Single-residue edits to a minibinder against type-4 uracil-DNA glycosylase

The surface covered by the binder is part greasy and part strongly basic. Phenylalanines, a leucine, prolines and a cysteine form the greasy portion, while arginines and lysines line the rest, with a few polar side chains between them. The target is type-4 uracil-DNA glycosylase from a Bacteroidota bacterium, an enzyme family that removes uracil from DNA. Everything reported here, both the shapes of the complexes and how well each design binds, comes from computation and not from the bench.

Target sequence: MDWEAFRKEIRNCTFCPLHLTRKHALPGEGNIHAKIFMIAQAPGPVEDQSGRMFTGPSAPHLDHLLAIAGLDRKQIYITNLIKCFLPKCRRPSRTEIDACSPYLLREMEAVNPGLIVPLGFHATRFLLMYFNLPRPEKKKFHLLFGHVFQAGRYTVYPLRHPTALLFDPPKKPVMEENYRKLGDFIDNNLKA

Starting binder sequence: MKEELKKKIEKLMEEFVKMFGVNATPLTEYPDGEEIDHDPDSLSEEELKRLAKHLEEVLEKNK

The binder is a 63-residue minibinder with two helices joined by a long loop. In the starting model, Phe16 and Phe20 of its first helix lie against the target's Phe167, and Met13 and Val17 meet the target's Cys89. The loop crosses the basic region, where the binder's Glu29 pairs with the target's Arg160 and its Asp37 with the target's Arg91. Each step below changes one binder residue in the best design so far and compares the result with that design.

Step 1. The edit is G21V, in the loop just after the first helix. Gly21 makes only slight contact with the target's Pro45, Val46 and Pro57. Should G21V be adopted, the target will be held much more weakly, according to the prediction, so the starting design remains the best design so far. The model does not settle on a reliable placement for the variant, which leaves no new contacts to interpret. One possible reason is that valine, branched close to the backbone, suits this position poorly where glycine has no side chain at all.

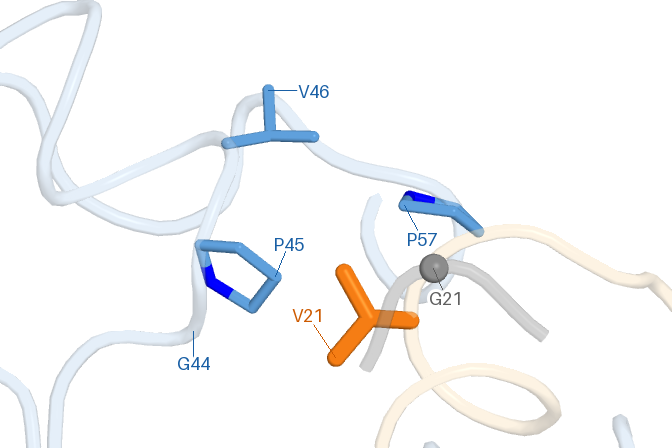
G21V, with the old side chain in gray, the new one in orange and the target's Gly44, Pro45, Val46 and Pro57 in blue, the variant being laid onto the earlier design's pose. Only one of the repeated predictions is pictured each time, with dashes for its possible hydrogen bonds; the description keeps to bonds found in a majority of the models.

Step 2. The edit is P40L, far along the loop and close to the second helix. Pro40 has no lasting contact with the target. With P40L, the binder may well bind the target more avidly, by a plain margin in the prediction, and the edit is carried forward. Leu40 does not touch the target steadily either. Nearby, the binder's Asp39 gains a salt bridge with the target's Arg91, while Glu10 loses its salt bridge with Lys88 and Asn23 its contact with Phe85. Proline restricts the backbone, so its removal may let the neighboring Asp39 settle better, though the contacts do not prove this.

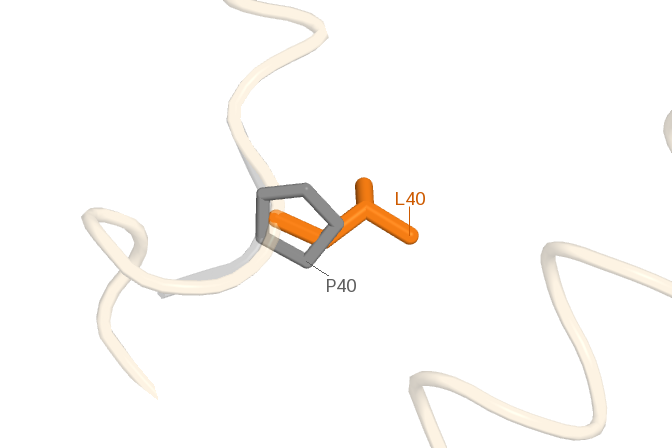
P40L, where no target residue is close enough to be drawn.

Step 3. The edit is D39P, next to the leucine just introduced. Asp39 lies against the target's Arg91 and forms a salt bridge with it. On this prediction, D39P would make binding far weaker, and the best design so far stands. No dependable pose emerges for the variant, so its contacts cannot be read. Proline has no charge to offer Arg91 and also stiffens the backbone; either property could be responsible, and this edit does not separate them.

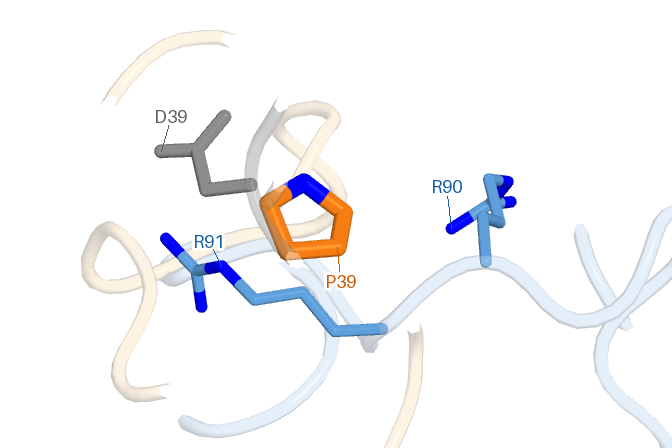
D39P laid onto the earlier design's pose, with the target's Arg90 and Arg91.

Step 4. The edit is F20V, near the end of the first helix. Phe20 sits against the target's Leu166 and Phe167. Should F20V be adopted, the prediction is that the target will be held much more weakly, and the edit is dropped. Val20 still meets Phe167 but no longer Leu166. Other binder contacts go too: Met13 with Cys89, Val22 with Leu166, and Thr25 with Arg90. Valine is much smaller than phenylalanine, and it probably fills too little of this greasy area.

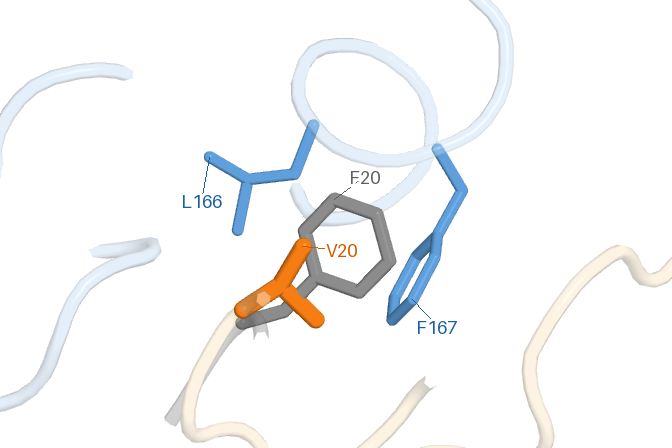
F20V, with the target's Leu166 and Phe167.

Step 5. The edit is P31W, in the middle of the loop. Pro31 only grazes the target's Lys171. With P31W, the binder may well bind the target less avidly, a plain loss in the prediction, and the best design so far is unchanged. Trp31 finds no lasting partner, and the whole binder shifts. Glu14 gains a salt bridge with the target's Lys88, and Val22 now reaches Cys89, but Phe20 loses Phe167, Met13 loses Cys89 and Val22 loses Pro57. A likely reading is that a large aromatic side chain with nowhere to bury itself disturbs the greasy contacts elsewhere.

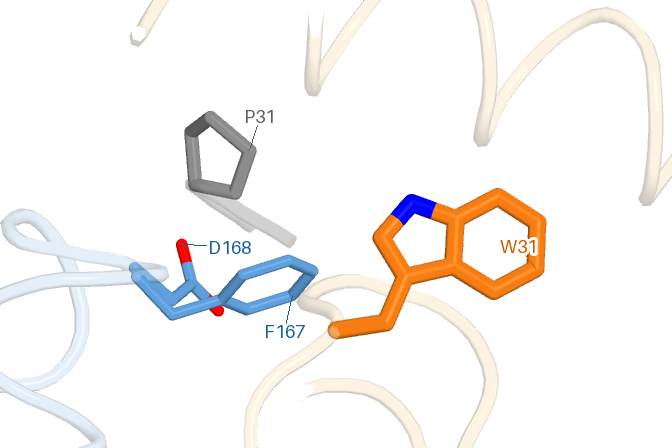
P31W, with the old binder laid onto the new pose and the target's Phe167 and Asp168 drawn.

Step 6. The edit is G21N, at the glycine already tested as valine. Gly21 still makes only light contact with the target's Pro45, Val46 and Pro57. On this prediction, G21N would make binding no different, and the glycine is kept. Asn21 touches the same residues just as lightly. Elsewhere the binder's Met13 loses Cys89, and Asp37 loses its salt bridge with Arg91, without a visible cost. Since asparagine is accepted, added size alone cannot explain the valine result; valine's branching or its greasy character may matter more.

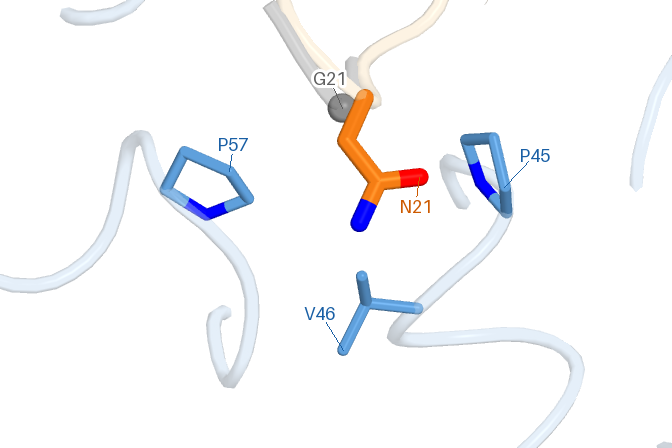
G21N, with the target's Pro45, Val46 and Pro57.

Step 7. The edit is F16Y, in the first helix. Phe16 lies against the target's Phe167. Should F16Y be adopted, the target will be held much more weakly, as the model has it, and Phe16 stays. Tyr16 keeps its contact with Phe167, but the binder's Val22 loses Pro57 and Leu166, and Asn23 loses Cys89. Tyrosine differs from phenylalanine only by a polar hydroxyl, so that group is probably unwelcome in these greasy surroundings.

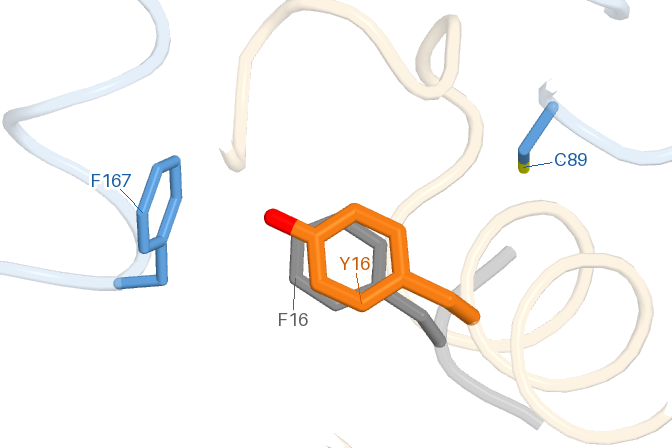
F16Y, with the target's Cys89 and Phe167.

Step 8. The edit is P26H, in the first part of the loop. Pro26 rests on the target's His161 and Thr163. With P26H, the binder may well bind the target more avidly, a plain gain in the prediction, and the edit is carried forward alongside P40L. His26 keeps both partners and adds the target's Gln41 and Phe167. The binder's Asn23 side chain now hydrogen-bonds to the backbone of Leu86, and Asp37 forms a salt bridge with Lys138. In exchange, Glu35 loses its salt bridge with Arg135, Glu47 loses its own with Lys138, and Asp39 loses its close packing on Arg91. Histidine is both aromatic and polar, which plausibly suits a mixed set of neighbors.

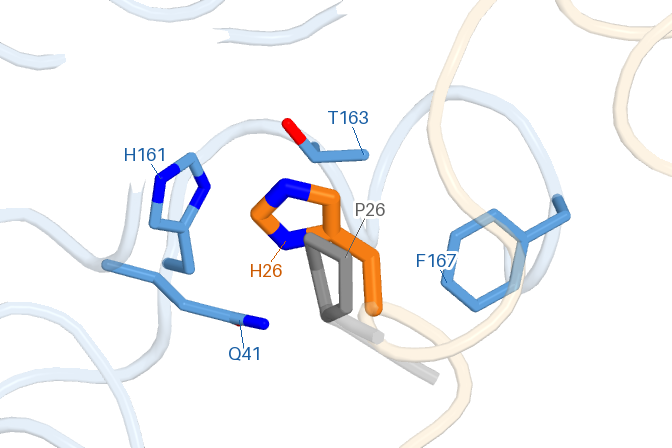
P26H, with the target's Gln41, His161, Thr163 and Phe167.

Step 9. The edit is F16L, at the position tested earlier as tyrosine. Phe16 still lies against the target's Phe167. On this prediction, F16L would make binding weaker, by a plain margin, and the best design so far is unchanged. Leu16 remains on Phe167, and the binder's Val22 joins it there. Asn23's side chain, however, exchanges the backbone of Leu86 for that of Pro43, Ala24 loses Cys89, and His26 loses Gln41. Leucine is greasy but not aromatic, so a flat ring appears to be worth something against Phe167.

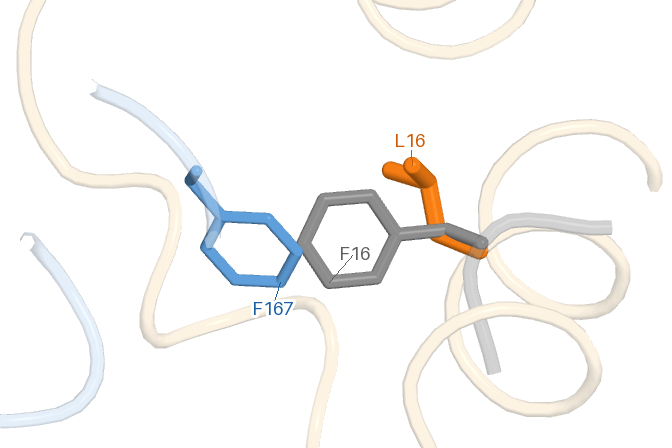
F16L, with the target's Phe167.

Step 10. The edit is E29L, in the loop. Glu29 touches the target's Phe121 and Lys171 and forms a salt bridge with Arg160. Should E29L be adopted, the target will be held much more weakly, by this prediction, and Glu29 stays. The variant has no trustworthy pose, so no replacement contacts can be described. Leucine cannot answer the positive charges of Arg160 and Lys171, which is the likeliest cause.

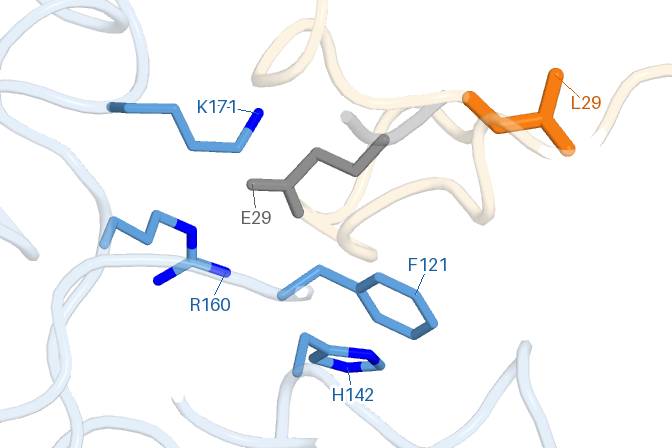
E29L, with the target's Phe121, His142, Arg160 and Lys171.

Step 11. The edit is T28M, beside that glutamate. Thr28 sits against the target's Phe121. With T28M, the binder may well bind the target just as before, so the prediction gives no cause to replace the threonine. Met28 meets the same Phe121, and no other contact changes. The longer, greasier side chain seems neither to help nor to harm here.

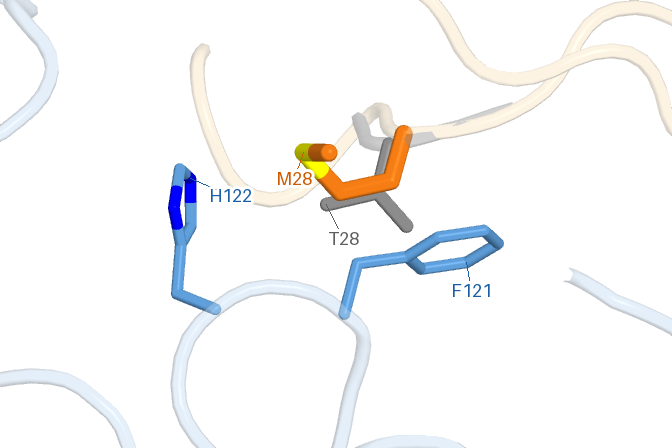
T28M, with the target's Phe121 and His122.

Step 12. The edit is D39Q, at the aspartate tested earlier as proline. In the current design, Asp39 makes only light contact with the target's Arg91. On this prediction, D39Q would make binding far weaker, and Asp39 stays. Gln39 touches Arg91 just as lightly, yet the binder shifts and Glu29 loses Lys171. Glutamine is polar but uncharged, so the missing negative charge may matter, although such a light contact hardly accounts for so large a loss.

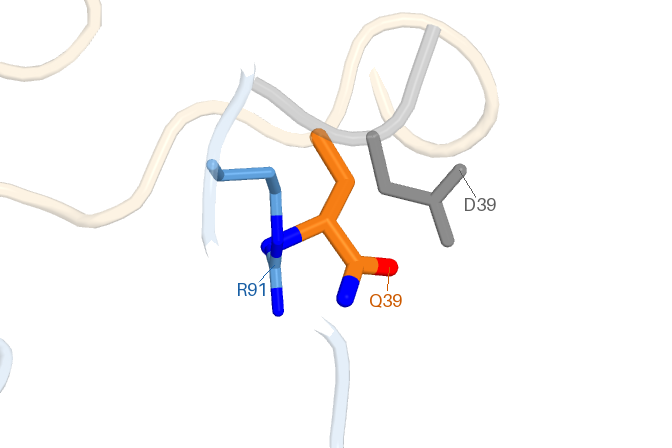
D39Q, with the target's Arg91.

Step 13. The edit is D39L, at the same place. Asp39 is again only lightly in touch with the target's Arg91. Should D39L be adopted, the model expects the target to be held much more weakly, and the best design so far stands. No reliable pose is found, so the new contacts are unknown. Like proline and glutamine, leucine lacks the acid's charge, which is consistent with a need for it here.

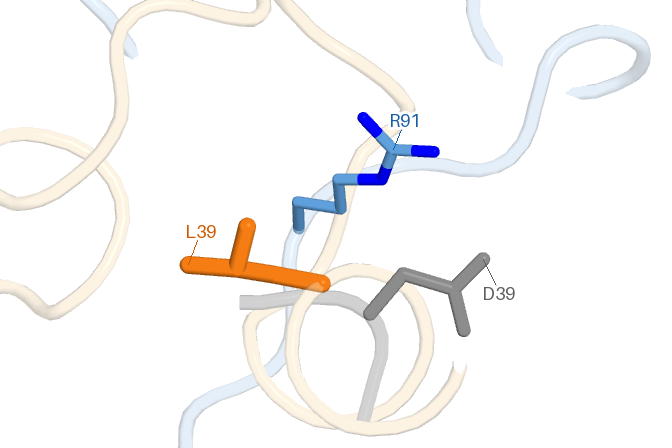
D39L laid onto the earlier design's pose, with the target's Arg91.

Step 14. The edit is E35S, in the loop over the basic region. Glu35 touches the target's Phe121 and Lys138, forms a salt bridge with Arg125, and shares a backbone-to-backbone hydrogen bond with Lys138. With E35S, the binder may well bind the target about as well as before, according to the prediction, and the glutamate is kept. Ser35 loses the salt bridge but keeps Phe121 and the backbone pairing, and its side chain adds a hydrogen bond to the backbone of Lys138. The binder's Glu47 also regains a salt bridge with Lys138, while Asn23 loses its bond to Leu86. These exchanges may offset the lost charge.

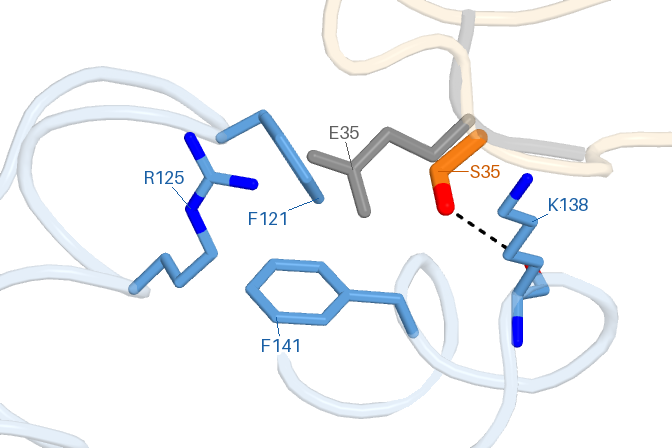
E35S, with the target's Phe121, Arg125, Lys138 and Phe141.

Step 15. The edit is F20M, at the helix position tested earlier as valine. Phe20 sits against the target's Leu166 and Phe167. On this prediction, F20M would make binding no different, and Phe20 is kept. Met20 holds Phe167 but not Leu166. The binder's Val58 and Asn62, in the second helix, now also meet Phe167, while Ala24 loses Cys89. Methionine is long and greasy, and probably fills the space better than valine does.

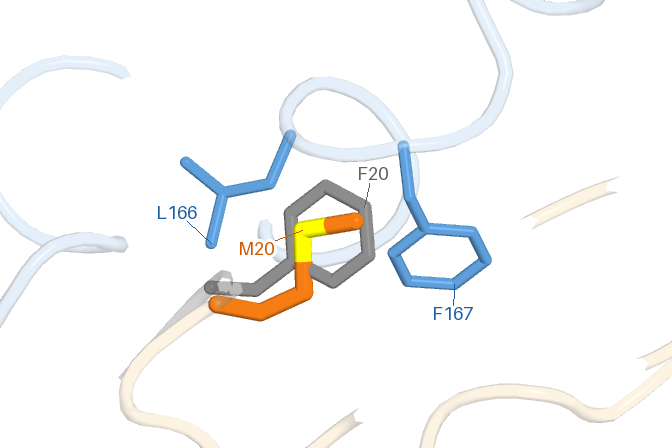
F20M, with the target's Leu166 and Phe167.

The best design overall is the starting binder with P26H/P40L, and it is predicted to bind far better than the start.

Final binder sequence: MKEELKKKIEKLMEEFVKMFGVNATHLTEYPDGEEIDHDLDSLSEEELKRLAKHLEEVLEKNK

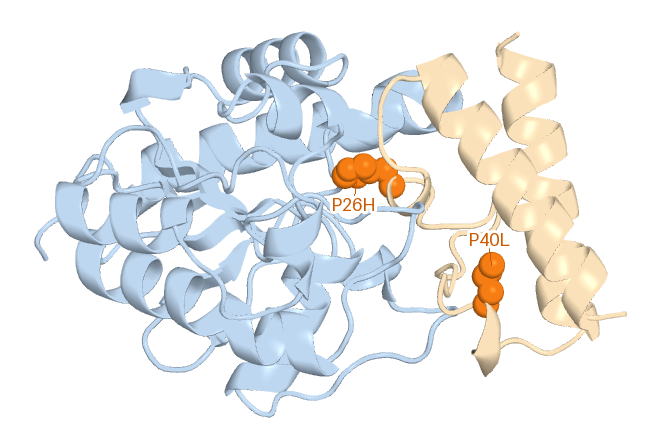
The whole final complex, with the target in pale blue, the binder in pale orange and the side chains that differ from the start as orange spheres.

What this target wants from a binder, as far as the predictions show, is a greasy helix face joined to an acidic loop. Around the target's Phe167 and Leu166, they favor phenylalanine at binder position 16, where both tyrosine and leucine lose ground. Position 20 needs a large greasy side chain: phenylalanine and methionine serve equally, and valine falls well short. At position 26, histidine is preferred to proline, beside the target's Gln41, His161, Thr163 and Phe167.

Against the basic region, the predictions favor keeping Glu29, which faces Arg160 and Lys171, and Asp39, near Arg91. Every uncharged replacement tried at these positions is costly, though the light contact of Asp39 leaves its importance only partly explained. Acidity is not essential everywhere, since serine does as well as glutamate at position 35. Position 28 accepts threonine or methionine. Leucine is favored over proline at position 40 for reasons the contacts do not settle.

The things to avoid are a polar group added to Phe16, a shrunken side chain at position 20, valine at position 21, and a bulky tryptophan at position 31, where it finds no partner.